The binder covers a patch of strands and loops on a bacterial fibronectin type III domain-containing protein from Chitinophagaceae. The surface mixes aromatic rings, acidic side chains and small nonpolar groups, and the binder is a 69-residue miniprotein that lays two helices against it.

Target sequence: MKALILLTGIALFTSGFISNEFDRSSTAVEKKAKPSNQHFNYFRAHRMANDASLNWSVGNPMDAASFMILFSYDSQYWYEVETIPATGASVYKYRDVTCQPGTTHYKIVAIQKDLSTVESTVEVVKIVKRG

Starting binder: DIERIEREIRDAERDMQMLEELLEEMARRGVKSERDRKRRRIYERMLERMAARERVLRRELRRERRAAQ

Modelled complex:
């Protein structure tokens, strides 16, 4: 119970990076439909016992620098679980061991070597745990 | 807006309290597995980032209150 309340709606990091215009200098990332070759082939999230198993694939693996793994309880504020370095692989897996009982929204942000970003779709996982 | 900033501060404080409780529970039960150590690291990092965020919000709130006078 306490953990669910803790994680609802407080978005210290999603505002800072995904929606935060200051993380970029004056680059007009949102201003133009720049042809980026990066895209997610898929992003899937599944319950695995008391954890969430996240899997994704990117189309241009050599363009990625890192991946931010984000969760939210309402898709308004996003918390960072972790940022992992890109390895040049096209397929990634991550197990979120910090998720709490309830409904959790996940997305991945691919941070490119040129510092642009590409977001996955949002996946929803429901965790039922004994407290 | 002042109301938005105040709400964000309250939410940050609530979330920090819950993270502190989670860390205390882990300390009482023991941190023995690799899984537990990873959870502790992530919670500690979240707590540090929220504290830094709250400091920024409080400075912003003071500026907004002065501008509204």
């Amino acid at each position: 119970m306490k953990a669910l309340i803790l994680l609802t709606g407080i978005a210290l990091f999603t505002s800072g990076f995904i929606s935060n215009e200051f993380d970029r200098s004056s680059t007009a990332v949102e201003k133009k439909a720049k042809p980026s070759n990066q895209h997610f082939n898929y992003f899937r999230a599944h319950r695995m016992a008391n954890d969430a198993s996240l899997n994704w694939s990117v189309g241009n693996p050599m363009d990625a620098a890192s991946f931010m793994i984000l969760f939210s309880y309402d898709s308004q504020y996003w918390y960072e679980v972790e940022t992992i370095p890109a390895t040049g692989a096209s397929v990634y897996k991550y197990r979120d061991v910090t998720c709490q009982p309830g409904t959790t929204h996940y997305k991945i942000v691919a941070i490119q070597k040129d510092l642009s970003t590409v977001e996955s779709t949002v996946e929803v996982v429901k965790i039922v745990k004994r407290g | 807006d002042i109301e938005r900033i105040e709400r964000e501060i309250r939410d940050a404080e609530r979330d920090m309290q819950m993270l502190e409780e989670l860390l205390e529970e882990m300390a009482r039960r023991g941190v023995k597995s690799e899984r537990d150590r990873k959870r502790r690291r992530i919670y500690e990092r979240m707590l540090e980032r929220m504290a830094a965020r709250e400091r920024v919000l409080r400075r912003e709130l003071r500026r907004e209150r002065r501008a509204a006078q």

All structures and binding effects here are model predictions, and experiments might show otherwise. Each candidate carries mutations in the binder and is compared with the parent, the best design up to that point.

What do Asp11→Ile and Asp15→Gly do on the first helix?

Predicted affinity is about unchanged, so the starting design remains the parent. Ile11 finds the target's Tyr77, while Gly15 gives up the aspartate's hydrogen bond to target Tyr79. The binder also shifts, and the gains and losses may simply cancel.

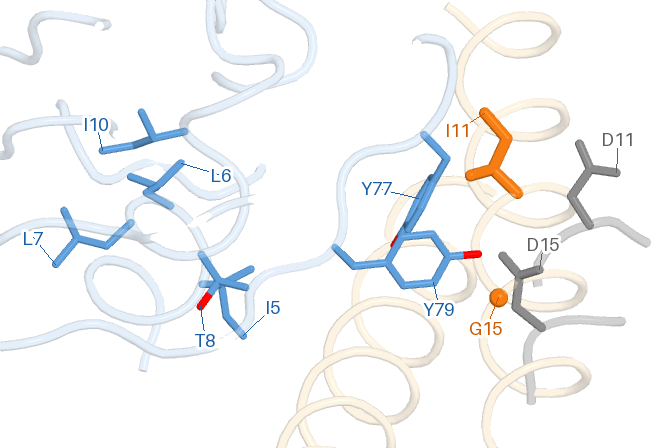
Asp11→Ile and Asp15→Gly near target Tyr77 and Tyr79, with old side chains gray, new ones orange and target residues blue. Here and below, any dashes link polar atoms that lie close in one sampled model; some don't hold up in repeat predictions, and the text doesn't count them.

How does a candidate with Gln17→Arg, Leu19→Phe and Arg29→Asp fare?

Predicted affinity is higher, and it becomes the parent. Leu19 has no lasting contact, whereas Phe19 rests against the target's Tyr79. The binder repositions, bringing its Leu22 to target Gln100 and its Met50 to target Tyr77. Positions 17 and 29 stay unengaged, so ring-to-ring packing is a plausible cause, though it is not tested alone.

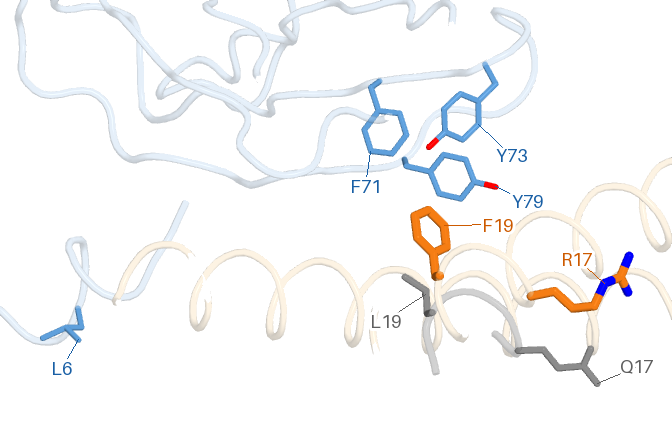
Leu19→Phe and Gln17→Arg, with target Phe71, Tyr73 and Tyr79.

What happens with Tyr43→Thr and Met46→Asn on the second helix?

The pair is predicted to improve binding and is carried forward. Thr43 only grazes the target's Thr98 and loses the tyrosine's hydrogen bond to Gln100. Asn46 keeps the methionine's contact with target Tyr79, leaves Phe71 and Val81, and hydrogen-bonds to the backbone of Glu80. Binder Phe19 now reaches target Phe71, and binder Arg14 forms a salt bridge with target Asp74. The smaller side chains may let the first helix settle closer.

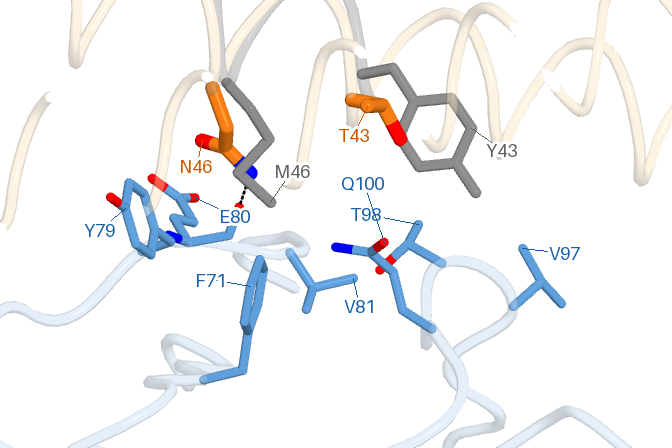
Tyr43→Thr and Met46→Asn, with target Phe71, Tyr79, Glu80, Thr98 and Gln100.

What is the effect of Arg14→Lys with Arg39→Tyr?

Predicted affinity falls sharply, and the parent stays. Lys14 keeps the positive charge but not the salt bridge to the target's Asp74. Tyr39 trades the arginine's hold on target Val97 for contacts with Thr98 and Gln100. Binder Phe19 also loses target Phe71 and Tyr73, suggesting a loosened first helix.

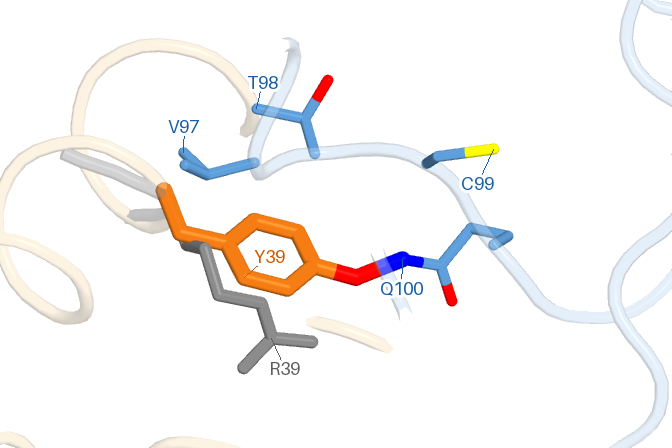
Arg39→Tyr near target Val97, Thr98 and Gln100, with the old binder laid onto the new pose.

And Glu8→Leu together with Leu22→Ile?

Predicted affinity rises, making this candidate the parent. Position 8 has no regular partner before or after, and Ile22 lies against the target's Gln100 just as leucine does. A hydrogen bond from the backbone of binder Met18 to that glutamine even disappears. The contacts do not account for the gain.

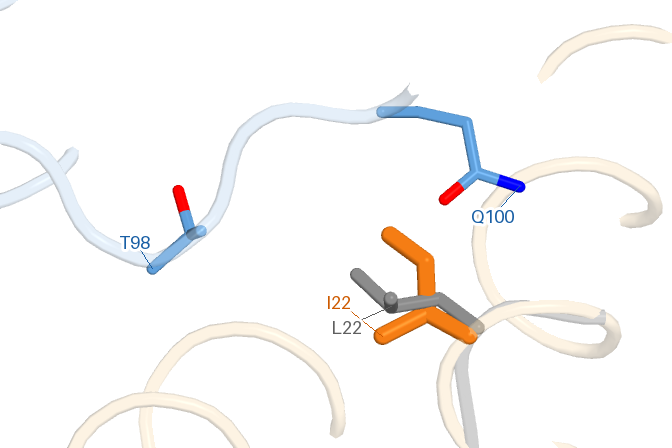
Leu22→Ile near target Thr98 and Gln100, with the old binder laid onto the new pose.

What comes of Phe19→Leu and Met50→Val?

They are predicted to be very harmful and are dropped. In the parent, Phe19 nestles among the target's Phe71, Tyr73 and Tyr79, while Met50 spans Tyr77 and Tyr79. The candidate cannot be placed reliably on the target, perhaps because the smaller side chains leave this aromatic patch poorly covered.

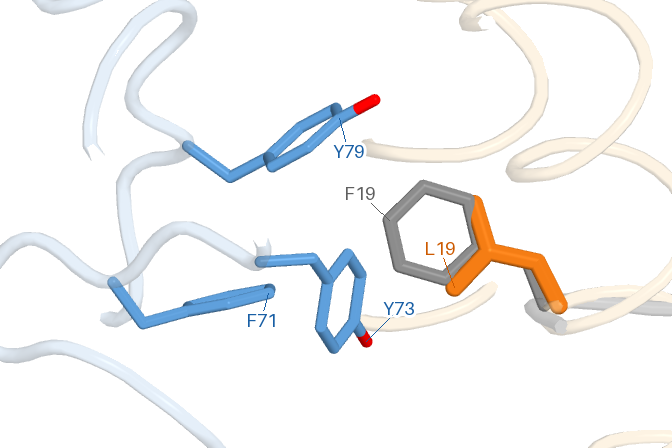
Phe19→Leu beside target Phe71, Tyr73 and Tyr79, with the candidate laid onto the parent's pose.

How do Arg14→His, Glu21→Asp and Met50→Phe compare with the parent?

Predicted affinity is much lower, so none is kept. His14 loses the salt bridge to the target's Asp74, and the shorter Asp21 loses a hydrogen bond to target Gln100. Phe50 still meets target Tyr77 and Tyr79, but the binder moves and its Phe19 leaves target Phe71. The blame cannot be divided.

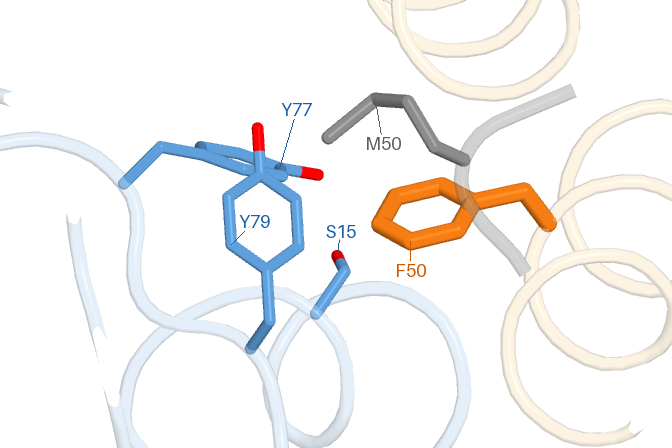
Met50→Phe with target Tyr77 and Tyr79.

What about Lys38→Arg, Arg49→Leu and Leu57→Phe?

This set is predicted to impair binding severely and is discarded. No dependable binding position emerges. In the parent, Lys38 pairs with the target's Glu82, Arg49 pairs with Glu80, and Leu57 has no stable partner. Leucine cannot form a salt bridge, which makes position 49 a reasonable suspect.

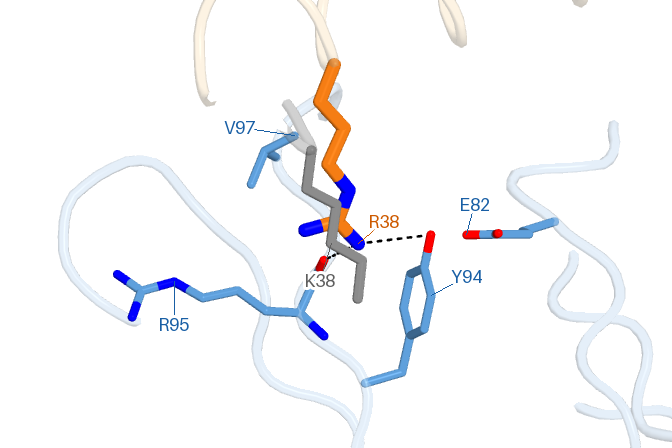
Lys38→Arg with target Glu82, Tyr94 and Val97.

What follows from Ile22→Leu, Lys38→Arg and Val56→Glu?

Predicted affinity falls a long way, and the parent is retained. Leu22 still lies on the target's Gln100, and position 56 remains unengaged. Arg38 preserves the lysine's salt bridge to target Glu82 and hydrogen bond to Tyr94, losing only its packing on Val97. So small a change hardly explains the drop.

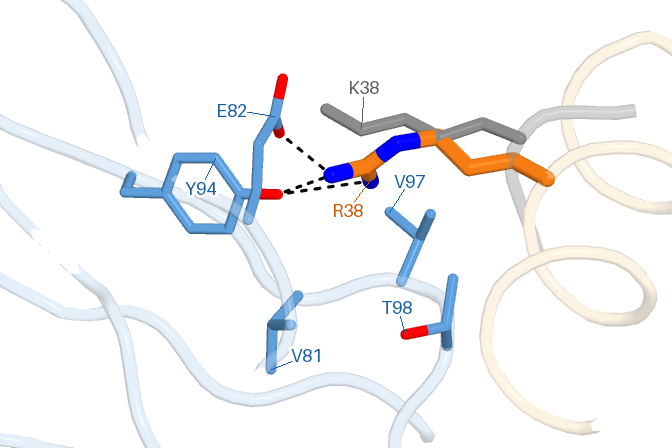
Lys38→Arg with target Glu82, Tyr94, Val97 and Thr98.

How does the binder respond to Arg49→Ile and Arg53→Trp?

Predicted affinity is far lower, and both are set aside. The parent's Arg49 bridges to the target's Glu80 and its Arg53 leans on target Tyr77, but the candidate's placement is uncertain. Both nonpolar replacements of Arg49 fare this way, hinting that its charge matters, though neither comes alone.

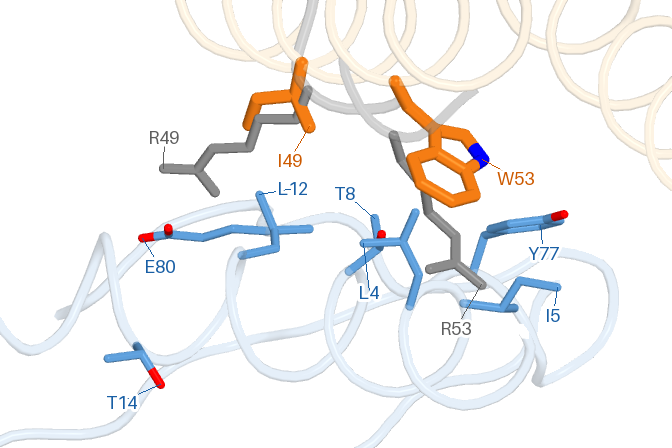
Arg49→Ile and Arg53→Trp, with target Tyr77 and Glu80.

What does Arg35→Tyr do by itself?

It is predicted to be strongly harmful and is not adopted. Tyr35 still touches the target's Val97, but the arginine's salt bridge to target Asp51 becomes a neutral hydrogen bond with some packing. Since this is the only mutation, the likely lesson is that the aspartate favors a positive partner.

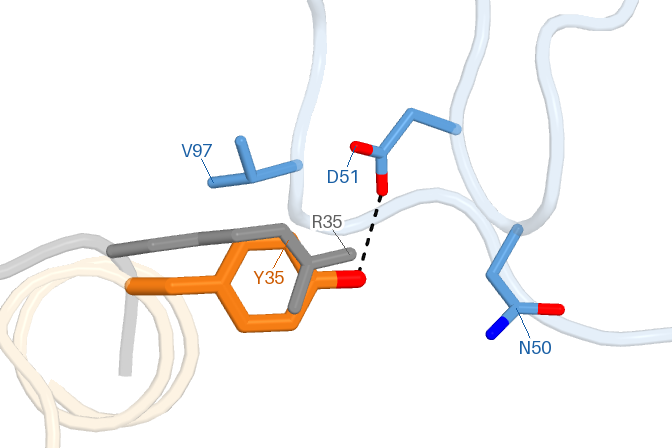
Arg35→Tyr with target Asp51 and Val97.

And Ile22→Ala by itself?

This mutation is predicted to be helpful, and the candidate becomes the parent. Ala22 hardly reaches the target's Gln100, which isoleucine lies against, and binder Arg39 loses its hydrogen bond to the backbone of target Val97. Lost contacts do not explain a gain. Alanine's preference for helices, or less crowding beside the loop, might contribute.

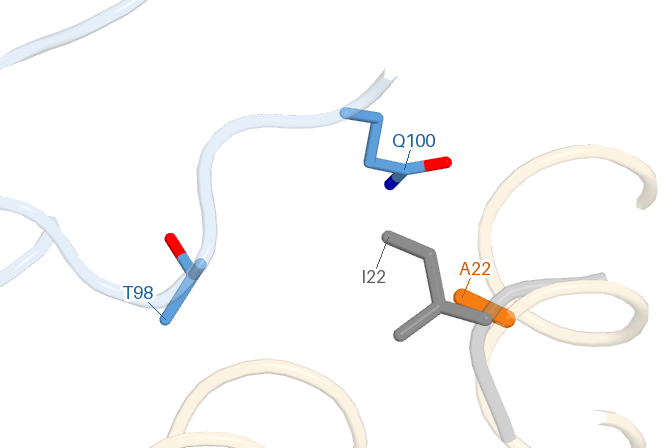
Ile22→Ala with target Thr98 and Gln100.

What happens when Asp11→Ile accompanies Arg35→Tyr?

Predicted affinity is lower, so the parent stands. Ile11 removes a negative charge from beside the target's Asp74, which could ease repulsion. However, Tyr35 again replaces the salt bridge to target Asp51 with a hydrogen bond, and binder Arg49 loses its bridge to target Glu80. Those losses probably outweigh any relief.

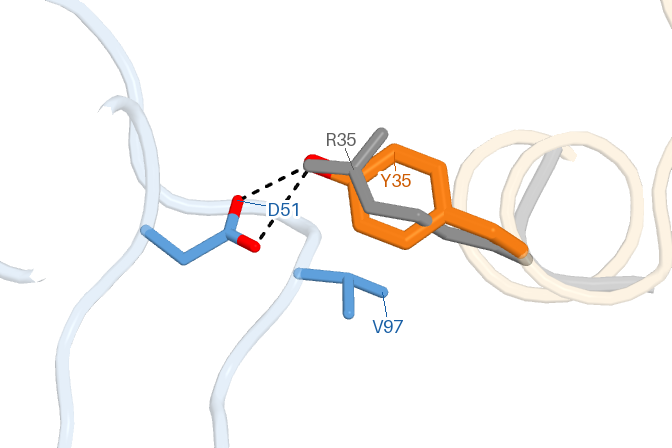
Arg35→Tyr beside target Asp51 and Val97.

What is the result of Asp15→Ala?

Predicted affinity falls steeply, and the aspartate stays. Asp15 sits against the target's Tyr73 and Tyr79 and hydrogen-bonds to the latter, whereas alanine only packs on Tyr79. Binder Phe19 also loses target Tyr73. Asp15 seems to hold this cluster together in the current parent, although the starting design, which lacks Phe19, tolerates glycine here alongside Ile11.

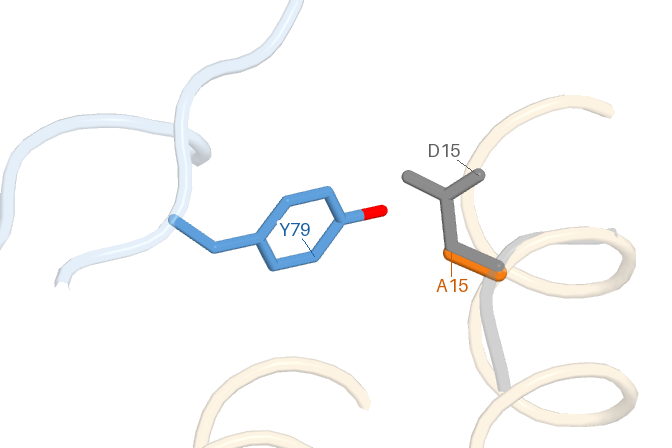
Asp15→Ala beside target Tyr79, with the old binder laid onto the new pose.

Where do Lys38→Arg and Arg59→Ala lead?

Together they are predicted to be harmless but no help, leaving the parent in place. Arg38 keeps the links to the target's Glu82 and Tyr94 while leaving Val97, and position 59 makes no lasting contact either way. Arginine can apparently substitute here, so the earlier drops with Arg38 may owe more to the accompanying mutations.

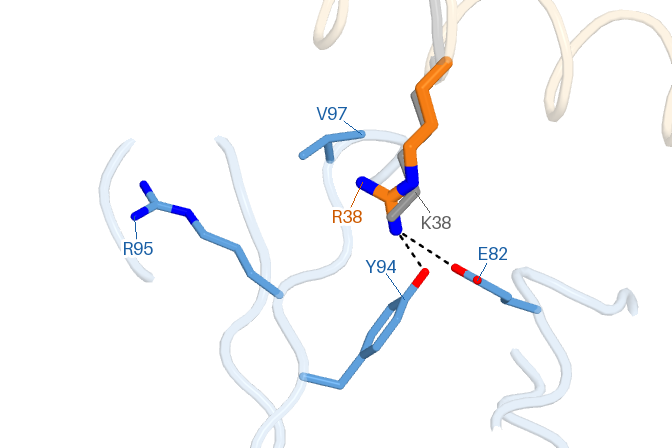
Lys38→Arg with target Glu82, Tyr94, Arg95 and Val97.

How about Asp15→Gly, Lys38→Arg and Ala51→Gly?

They are predicted to impair binding and are not kept. Arg38 retains the lysine's contacts and adds a hydrogen bond to the backbone of the target's Arg95. But Gly15 loses the hydrogen bond to target Tyr79, the binder shifts, and its Phe19 parts from target Tyr73 and Tyr79. Binder position 51 has no partner, though glycines may weaken both helices.

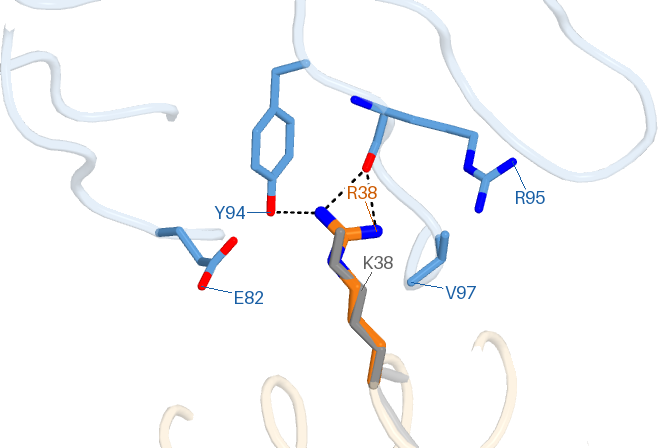
Lys38→Arg near target Glu82, Tyr94, Arg95 and Val97, with the old binder laid onto the new pose.

What does combining Arg35→Tyr with Lys38→Arg give?

Predicted affinity is much lower, and the parent is unchanged. Arg38 holds the target's Glu82 and Tyr94 but not Val97. Tyr35 once more forfeits the salt bridge to target Asp51, and the one between binder Arg49 and target Glu80 also goes. The result fits the cost of Tyr35 alone.

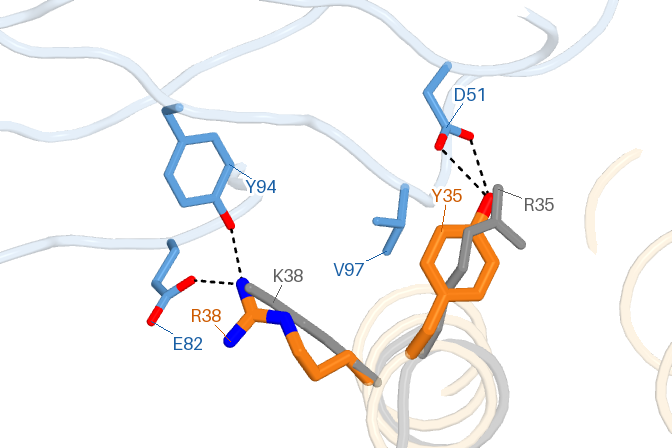
Arg35→Tyr and Lys38→Arg, with target Asp51, Glu82, Tyr94 and Val97.

What do Lys38→Gln and Ile42→Leu do?

They are predicted to be very harmful and are left out. Neutral Gln38 keeps the target's Val97 but loses Glu82 and Tyr94, while Leu42 keeps target Thr98 but loses Val81. Binder Phe19 also leaves target Phe71, and binder Asn46 lets go of the target's Glu80 backbone. Lost charge, altered shape or both could be responsible.

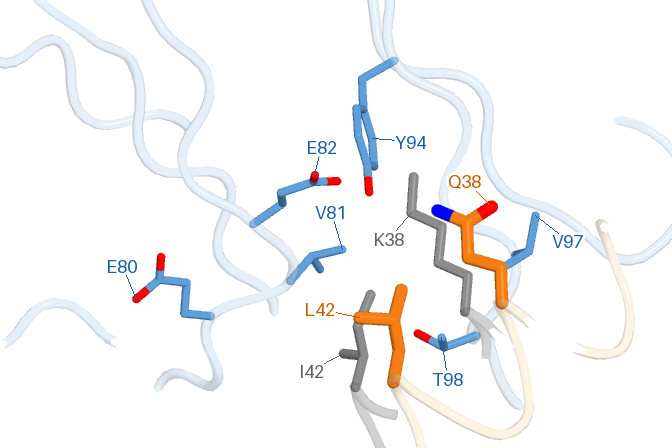
Lys38→Gln and Ile42→Leu, with target Val81, Glu82, Tyr94, Val97 and Thr98.

The best design overall is the Ile22→Ala candidate, which differs from the start by Glu8→Leu, Gln17→Arg, Leu19→Phe, Leu22→Ala, Arg29→Asp, Tyr43→Thr and Met46→Asn. Its predicted affinity is far higher than the starting design's, and its interface is modelled with confidence.

Final binder: DIERIERLIRDAERDMRMFEEALEEMARDGVKSERDRKRRRITERNLERMAARERVLRRELRRERRAAQ

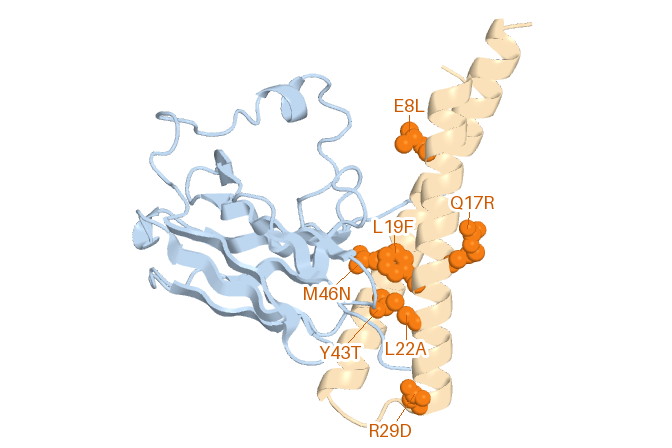
The final complex, with the target pale blue, the binder pale orange and side chains that differ from the start as orange spheres.

So what does this target want from a binder?

The predictions favor covering its aromatic patch: binder Phe19 among target Phe71, Tyr73 and Tyr79, Asp15 hydrogen-bonded to Tyr79, and the flexible Met50 and Arg53 against Tyr77. They also favor positive partners for its acidic residues: binder Arg35 for Asp51, Arg14 for Asp74, Arg49 for Glu80, and lysine or arginine at 38 for Glu82. Between these, binder Ile42 fits against target Val81 and Thr98, while Arg45 and Asn46 hydrogen-bond to the strand's backbone. Small side chains appear to suit binder positions 22 and 43, near the target's Thr98 and Gln100.

The clearest predicted mutations to avoid, each tested alone, are Arg35→Tyr and Asp15→Ala. Shrinking Phe19 or Met50, replacing Arg14, and removing the charge at 38 or 49 also look unfavorable, though that evidence comes only from combined mutations.